# Mutating a minibinder against UPF0122 protein TTE1463

The target is the UPF0122 protein TTE1463 from Clostridia, and the sequence used here may be one domain of it. Its binding site is mostly helical, with exposed hydrophobic side chains next to an acidic loop region.

Target sequence: MEDDFLFMTLLYDFYGALLTDKQREIFEMYYLNDYSLGEISEILDISRQGVYDALKRAEDSLEFYEEKLGLVKKHQEMMKKIEKIKECIKLIKEREKDEEILKIIEDMARELEELNP

Starting minibinder, 93 residues: SRPLRAYEAAVRRHDRVVARILARIEGKFLGPVYRQQLERRSRDAHQIVREAREGPDAPAVQRELRLEYERLQRGIRRLRAFLDNLIREAAAQ

Here is the predicted structure of the unmutated complex.
Amino acid sequence: MEDDFLFMTLLYDFYGALLTDKQREIFEMYYLNDYSLGEISEILDISRQGVYDALKRAEDSLEFYEEKLGLVKKHQEMMKKIEKIKECIKLIKEREKDEEILKIIEDMARELEELNP
Amino acid sequence: SRPLRAYEAAVRRHDRVVARILARIEGKFLGPVYRQQLERRSRDAHQIVREAREGPDAPAVQRELRLEYERLQRGIRRLRAFLDNLIREAAAQ
Repeated sequence: MEDDFLFMTLLYDFYGALLTDKQREIFEMYYLNDYSLGEISEILDISRQGVYDALKRAEDSLEFYEEKLGLVKKHQEMMKKIEKIKECIKLIKEREKDEEILKIIEDMARELEELNP
Repeated sequence: SRPLRAYEAAVRRHDRVVARILARIEGKFLGPVYRQQLERRSRDAHQIVREAREGPDAPAVQRELRLEYERLQRGIRRLRAFLDNLIREAAAQ
């Protein structure tokens, strides 16, 4: 989990605006665009150790924000609940014959799709 | 061009790995969020193909495509490692 690079990019989606400009640039190059540390070092004209240190600080900051705010966890819990409700709606829709009730169910399904496009 | 053909082949490999990941995360807790991130990566790769097909076949473009290829290959390796973890976790359950 902690070595999951996709999870790091998820943290970045929630907290990336809170990083310094330098940290954000290096994080994006490494995690979003798959640059190596050496490539980042050459492009930004800083030592490889400097790139590593800035990247580590960015990672630590993102993890710290999630520890304090928990926004990723709350979002994930909400998405899980939305998916459960979608499954219930699907099951009811498959078994229901009353056209007036089916219209209500279709409206509910549309509302849920707007929350999770 | 030869660099474009190599890049296009890598995009196809990338898409296959992404599809395997998406199939295994469907219905899982992090699935929707990971789907968005994986779809962004696919769109970015396909955009590079479109731009290269529509633009001039010049040496500078060919050099840039080789650099993009190396980055895409690195991304594919990362996604394959992620997929391998998903497969191992499923087998352990």

All structures and effects on binding described here are inferred by computation, and none has been measured.

In the starting model, the binder meets the target with its second and third helices and the loop residue Phe29. Binder residues Phe29, Leu30, Val33, Tyr34 and Phe82 provide packing, while Gln37 and several arginines make polar contacts. Each trial mutates the running best, initially the starting design, and is compared with it.

Trial 1. Leucine in place of Arg40 sharply decreases predicted affinity. From the binder's second helix, the arginine donates a hydrogen bond to the backbone of target Leu32. Leucine is shorter, uncharged and has no side-chain donor, any of which may matter. The variant cannot be placed reliably on the target, so its own contacts are unknown.

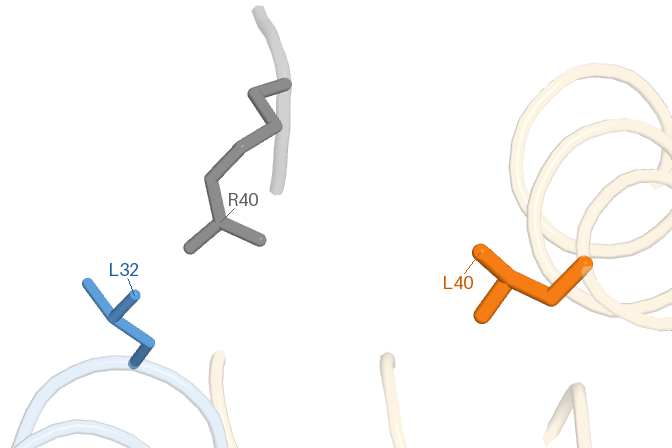
Leucine in place of Arg40, overlaid on the earlier pose near target Leu32, with the old side chain gray, the new one orange and target residues blue. Dashes in these pictures mark polar contacts in a single prediction; the text follows the consensus of the predictions, so the two can differ.

Trial 2. With tyrosine in place of Arg40, predicted affinity again decreases greatly, and no dependable binding mode emerges. Tyrosine can donate a hydrogen bond, so simply having a donor seems insufficient. Both mutations remove a flexible, positively charged side chain, which may be what suits this acidic surface.

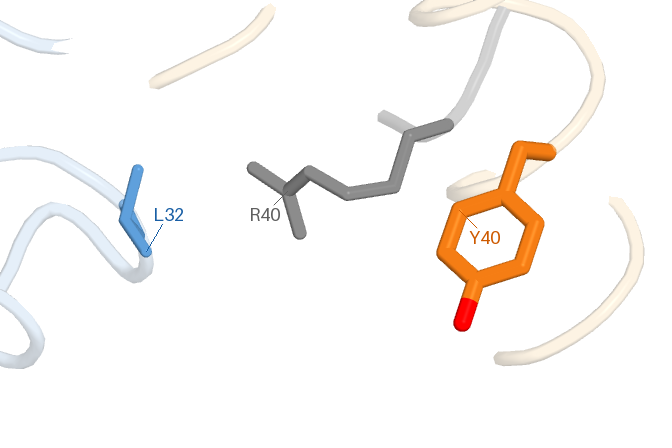
Tyrosine in place of Arg40, overlaid on the earlier pose near target Leu32.

Trial 3. Asparagine in place of Gly75 decreases predicted affinity. This glycine, in the binder's third helix, only grazes target Asp34. The asparagine's contacts are uncertain, but a glycine lying so near the target may mark a spot with little room for a side chain.

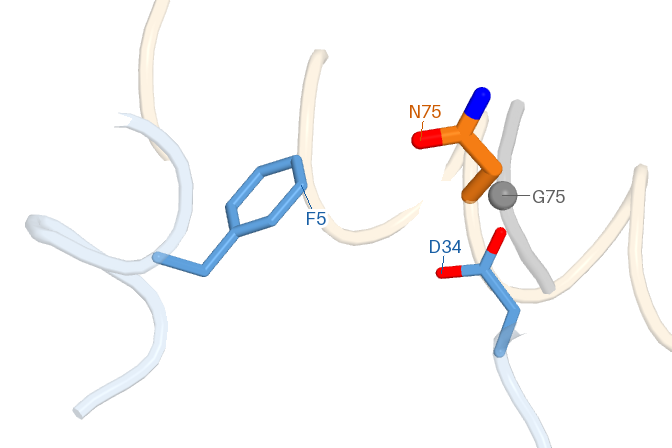
Asparagine in place of Gly75, with target Phe5 and Asp34.

Trial 4. Putting proline in place of Arg71 also decreases predicted affinity. The arginine rests against target Tyr35, whereas the variant has no trustworthy bound arrangement. Proline lacks the backbone hydrogen that helps hold a helix together, so it may distort the third helix as well as remove that contact.

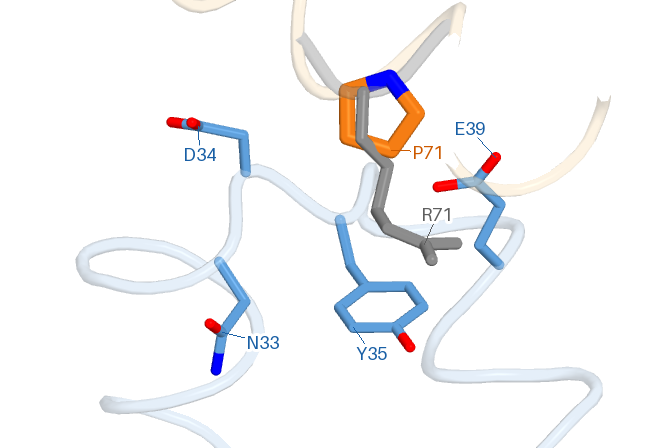
Proline in place of Arg71, overlaid on the earlier pose with target Asn33, Asp34, Tyr35 and Glu39.

Trial 5. Lysine in place of Gly75 brings a large decrease in predicted affinity. A positive charge near target Asp34 looks attractive, yet the modelled complex becomes unreliable. Lysine is longer than asparagine and fares worse, which fits the idea that space is limiting here. Repulsion from the neighboring binder arginines could also contribute.

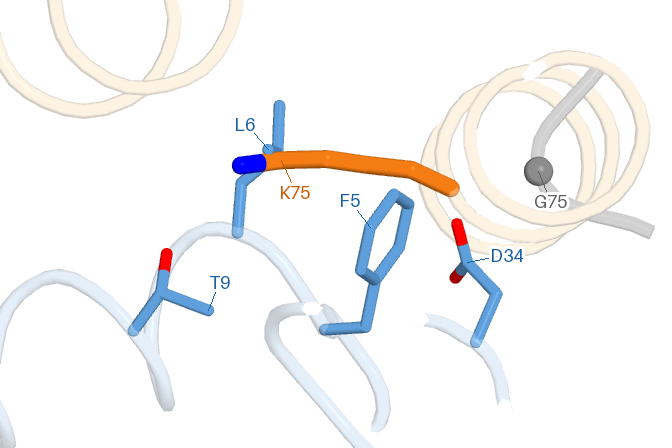
Lysine in place of Gly75, overlaid on the earlier pose with target Phe5, Leu6, Thr9 and Asp34.

Trial 6. Phenylalanine in place of Arg78 decreases predicted affinity steeply. This third-helix arginine lies against target Phe5 and Tyr30, hydrogen-bonds to the Tyr30 backbone and forms a salt bridge with target Asp34. A phenyl ring could in principle suit the aromatic neighbors, but it cannot supply the polar interactions, which may explain why the variant finds no convincing fit.

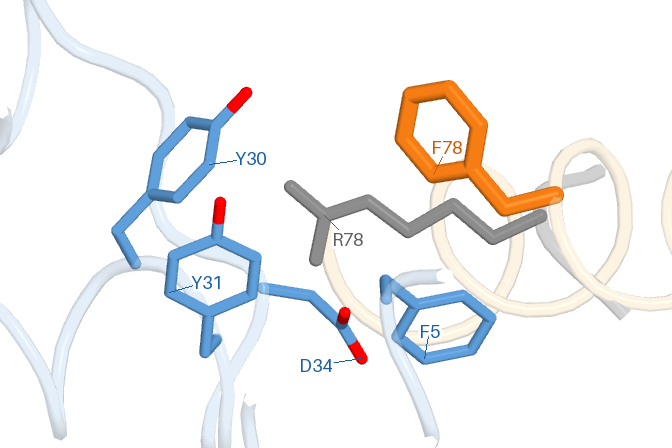
Phenylalanine in place of Arg78, overlaid on the earlier pose with target Phe5, Tyr30, Tyr31 and Asp34.

Trial 7. With glutamate in place of Phe29, predicted affinity decreases by a wide margin. The loop phenylalanine leans on target Gln76 and Lys80. Although glutamate might be expected to pair with that lysine, no reliable complex supports this. The position may prefer a nonpolar surface against the carbon-rich stems of those target side chains.

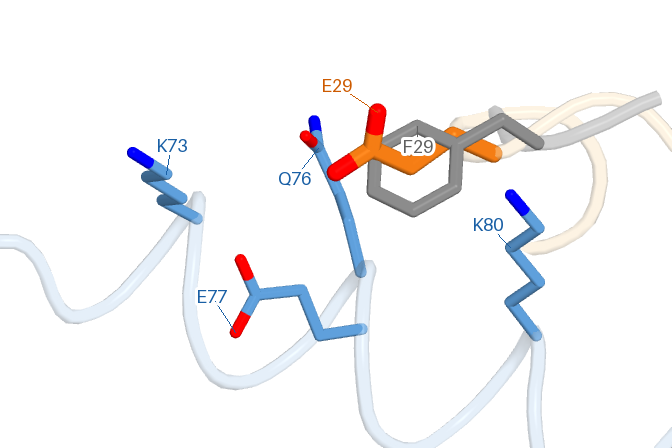
Glutamate in place of Phe29, overlaid on the earlier pose with target Lys73, Gln76, Glu77 and Lys80.

Trial 8. Phenylalanine in place of Leu38 leaves predicted affinity about the same. The second-helix leucine only brushes target Leu6, and the larger ring makes no lasting target contact. Elsewhere, binder Phe82 loses its packing against target Asp4. These contacts appear to contribute little, and the running best keeps its leucine.

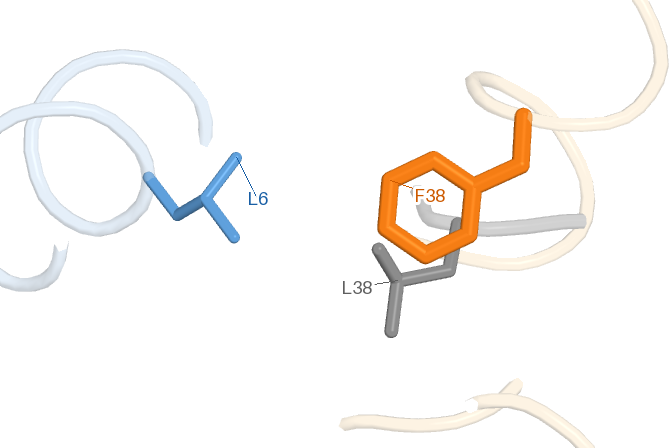
Phenylalanine in place of Leu38, with target Leu6.

Trial 9. Isoleucine in place of Gln37 greatly decreases predicted affinity. The glutamine, in the second helix, hydrogen-bonds to target Asp13, which an isoleucine side chain cannot do. With the surrounding binder residues as they stand, that bond may help seat the helix, though the variant's placement is too uncertain to confirm this.

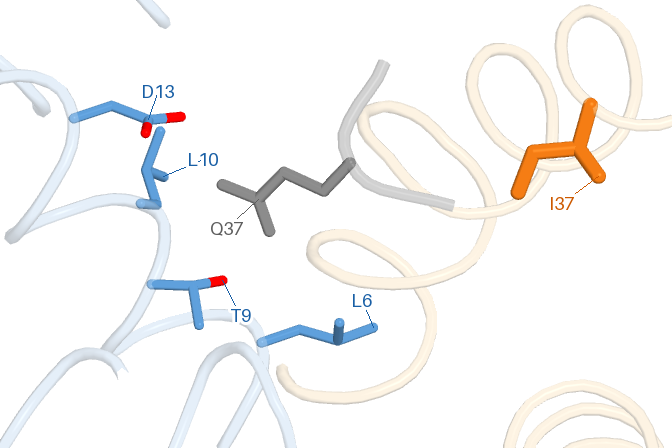
Isoleucine in place of Gln37, overlaid on the earlier pose with target Leu6, Thr9, Leu10 and Asp13.

Trial 10. Methionine in place of Arg78 causes a large decrease in predicted affinity and leaves the complex poorly defined. Methionine resembles the flexible stem of arginine, but lacks the charged tip that engages target Asp34 and the backbone of target Tyr30. As with phenylalanine, an ability to pack does not seem to be enough.

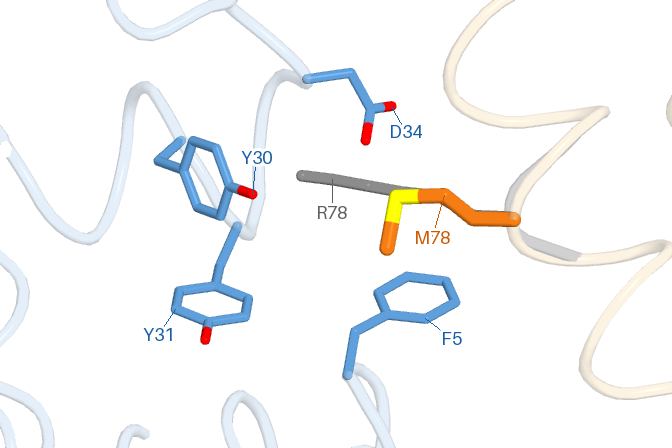
Methionine in place of Arg78, overlaid on the earlier pose with target Phe5, Tyr30, Tyr31 and Asp34.

Trial 11. Tryptophan in place of Tyr34, together with tryptophan in place of Arg41, sharply decreases predicted affinity. Binder Tyr34 sits against target Leu6. Binder Arg41 touches target Phe5, hydrogen-bonds to the backbone of target Tyr31 and pairs with target Asp34. The variant has no credible bound structure. Added bulk on the second helix or lost polar bonds could be responsible, and neither mutation can be blamed alone.

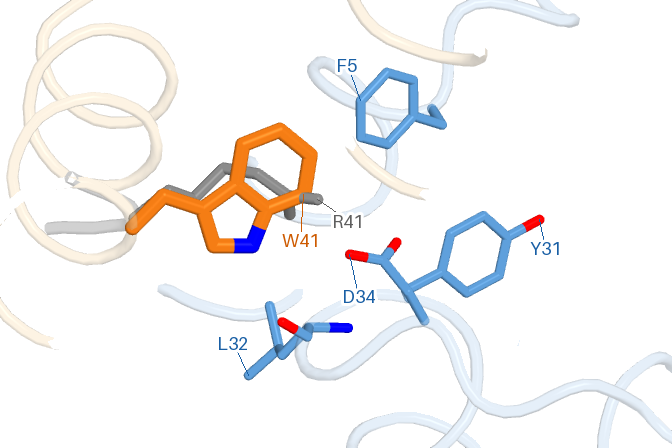
Tryptophan in place of Arg41, overlaid on the earlier pose with target Phe5, Tyr31, Leu32 and Asp34.

Trial 12. For phenylalanine in place of Gln37, the decrease in predicted affinity is large. The side chain can no longer hydrogen-bond to target Asp13, and a rigid ring may also be hard to accommodate against the target helix. Without a reliable model of the complex, these explanations cannot be separated.

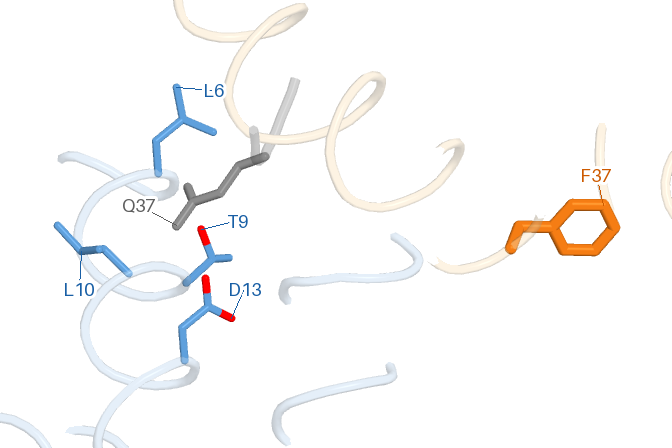
Phenylalanine in place of Gln37, overlaid on the earlier pose with target Leu6, Thr9, Leu10 and Asp13.

Trial 13. Leucine in place of Val33 increases predicted affinity. From the second helix, valine reaches only target Leu10, while leucine keeps that contact and extends to target His75 and Met79. The longer side chain probably fills this largely nonpolar patch better. The gain comes even though binder Arg40 loses its hydrogen bond to target Leu32 and binder Phe82 loses contact with target Asp4. Leu33 is carried forward in the new running best.

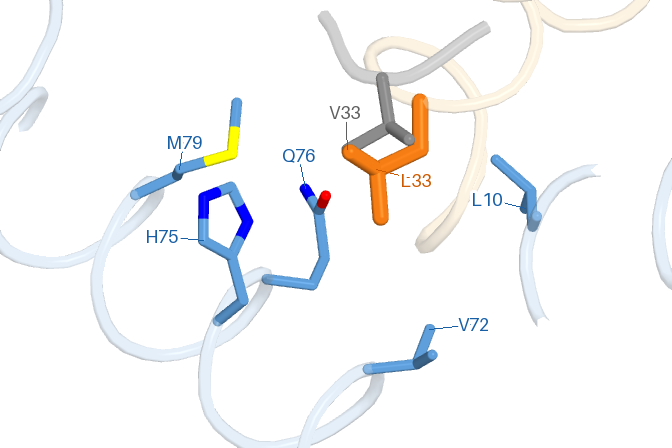
Leucine in place of Val33, with target Leu10, Val72, His75, Gln76 and Met79.

Trial 14. With proline in place of Phe29 and isoleucine in place of Gln37, predicted affinity increases greatly. In the running best, Phe29 contacts target Lys73, Gln76 and Lys80. Proline retains Gln76 and Lys80, and may stiffen the loop leading into the second helix. Gln37 touches target Thr9 and hydrogen-bonds to it and to Asp13, whereas isoleucine nestles against target Thr9 and Leu10. The same isoleucine was very costly in trial 9, so its effect seems to depend on context: Leu33, Pro29 or both may seat the helix so that nonpolar packing pays off. Neither mutation can take the credit alone, and both join the running best.

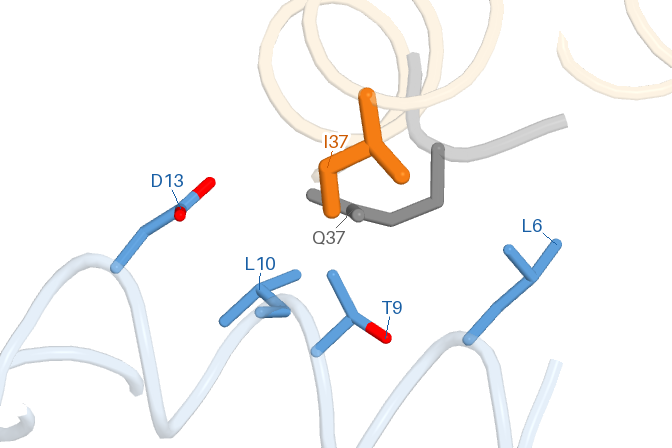
Isoleucine in place of Gln37, with target Leu6, Thr9, Leu10 and Asp13.

Trial 15. Isoleucine in place of Leu86 makes no appreciable difference to predicted affinity. The third-helix leucine touches target Met1, while isoleucine has no persistent partner on the target. Chain ends are often mobile, so this contact may be worth little. The mutation is not kept.

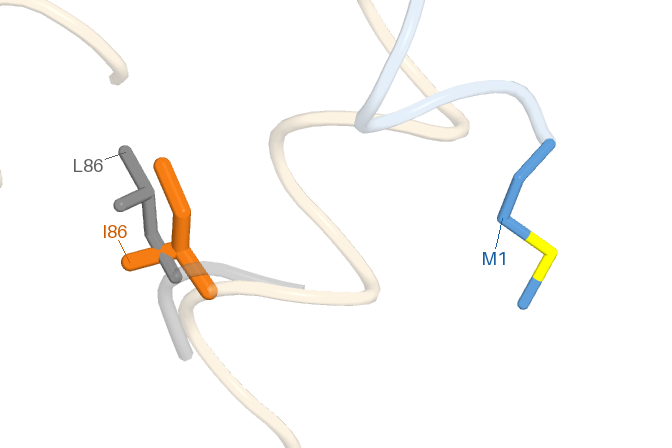
Isoleucine in place of Leu86, with target Met1.

Trial 16. Arginine in place of Asp44 yields an increase in predicted affinity. The short aspartate on the second helix has no consistent contact with the target, but arginine reaches target Asn33, lying against it and forming a hydrogen bond. Reversing the charge may also help near the target's acidic loop. Arg44 is carried forward with Pro29, Leu33 and Ile37.

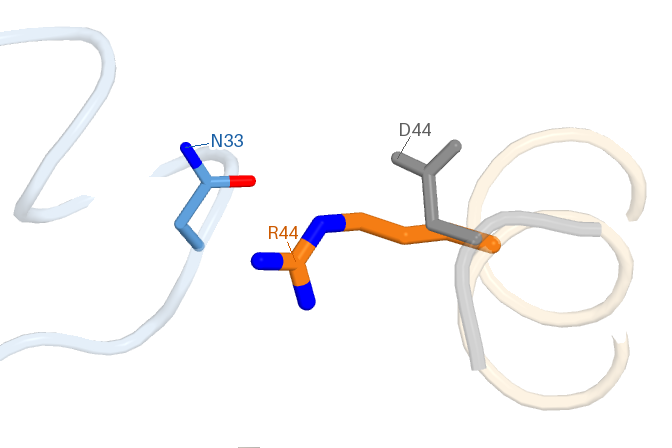
Arginine in place of Asp44, with target Asn33.

Trial 17. Phenylalanine in place of Arg78, now tried in this running best, decreases predicted affinity sharply. The arginine still contacts target Phe5 and pairs with Asp34, and here it hydrogen-bonds to both the side chain and the backbone of target Tyr30. The variant cannot be positioned with confidence, suggesting that gains elsewhere do not make this network dispensable.

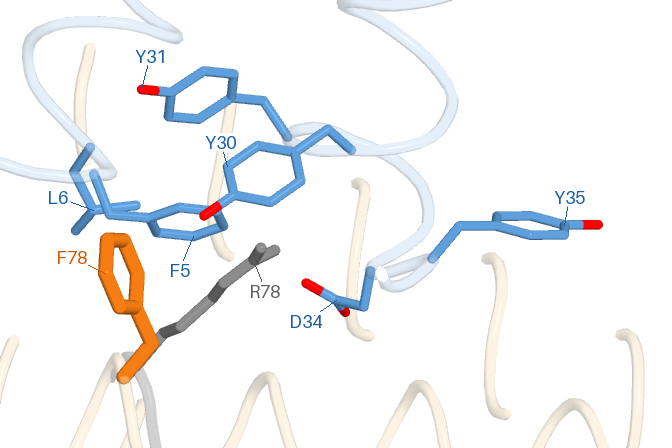
Phenylalanine in place of Arg78, overlaid on the earlier pose with target Phe5, Leu6, Tyr30, Tyr31, Asp34 and Tyr35.

Trial 18. With glycine in place of Arg78, predicted affinity likewise decreases greatly, and the binding mode is unresolved. Glycine gives up both the packing and the polar bonds, and may loosen the helix. Since aromatic, flexible and minimal replacements all fare badly, the likely common cause is the loss of arginine's charged, hydrogen-bonding tip.

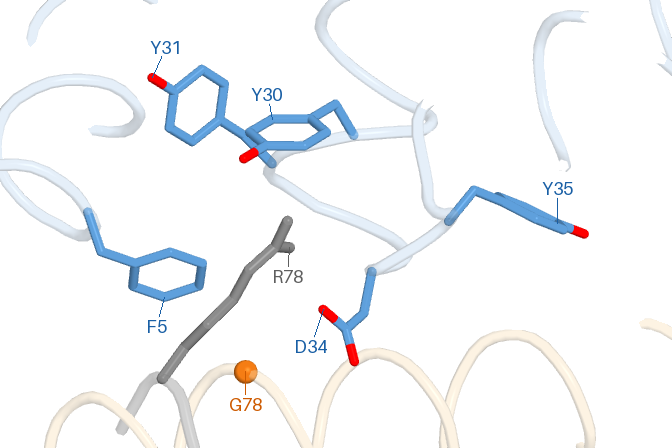
Glycine in place of Arg78, with target Phe5, Tyr30, Tyr31, Asp34 and Tyr35.

Trial 19. Glutamine in place of Glu68, combined with arginine in place of Asn85, leaves predicted affinity essentially unchanged. Neither of the original third-helix residues engages the target steadily, nor does Gln68. Arg85 does settle against target Asp4 and forms a salt bridge with it. Such a pair may barely repay the cost of displacing water, or the mutations may offset each other. Neither is kept.

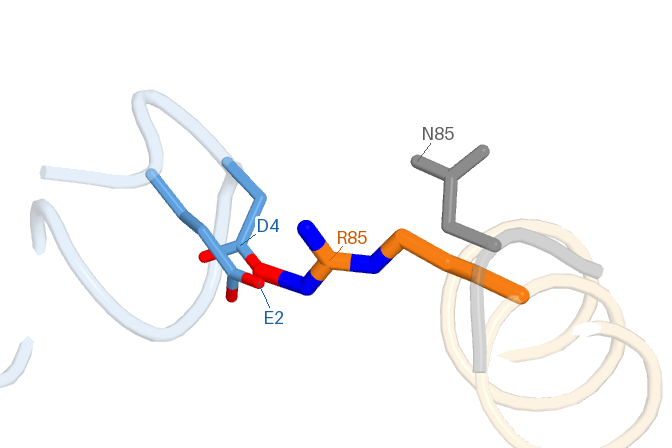
Arginine in place of Asn85, with target Glu2 and Asp4.

The best design overall is the one from trial 16, with proline in place of Phe29, leucine in place of Val33, isoleucine in place of Gln37 and arginine in place of Asp44. Its predicted affinity is far higher than that of the starting design, and its interface is modelled with confidence.

Final sequence: SRPLRAYEAAVRRHDRVVARILARIEGKPLGPLYRQILERRSRRAHQIVREAREGPDAPAVQRELRLEYERLQRGIRRLRAFLDNLIREAAAQ

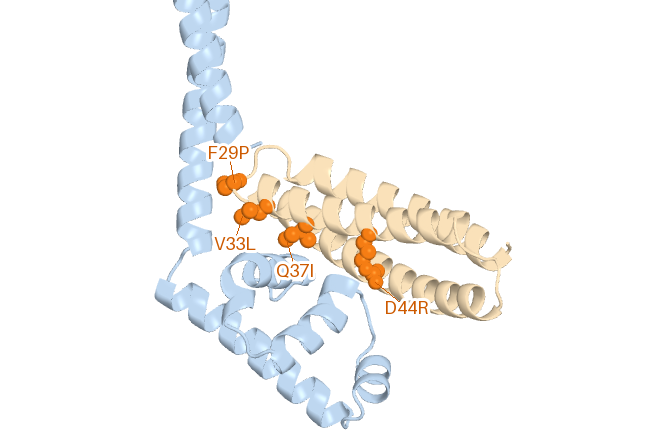
The whole final complex, with the target pale blue, the binder pale orange and the side chains that differ from the start as orange spheres.

Against this target, the predictions favor a binder that combines a nonpolar patch with a cluster of arginines. In the patch, leucine at binder position 33 is preferred to valine and, in the final model, meets target Leu10, Phe14 and His75. Binder Leu30, Tyr34 and Ile37 also gather around target Leu10, while binder Tyr34, Leu79 and Phe82 help cover target Leu6. Binder Pro29 rests on target Gln76 and Lys80. Pro29 and Ile37 are supported only as a pair alongside Leu33, and in the starting design glutamine is the better residue at position 37.

Around the target's acidic loop, the predictions favor long, positively charged hydrogen-bond donors. Binder Arg78 has the strongest support, combining packing against target Phe5 and Tyr30 with a salt bridge to Asp34. Binder Arg41 shares that aspartate, Arg44 reaches target Asn33, and Arg71 and Arg74 pair with target Glu39, although Arg74 is never varied. Binder Arg40 pairs with target Asp13 in the final model.

The predictions argue against uncharged replacements for binder Arg40 or Arg78, glutamate at position 29, phenylalanine at 37, proline at 71, tryptophans at 34 and 41 together, and larger residues in place of Gly75. They show little response to contacts gained or lost at the very start of the target chain. What they favor most is close nonpolar packing around target Leu10, with the arginine network around target Asp34 kept intact.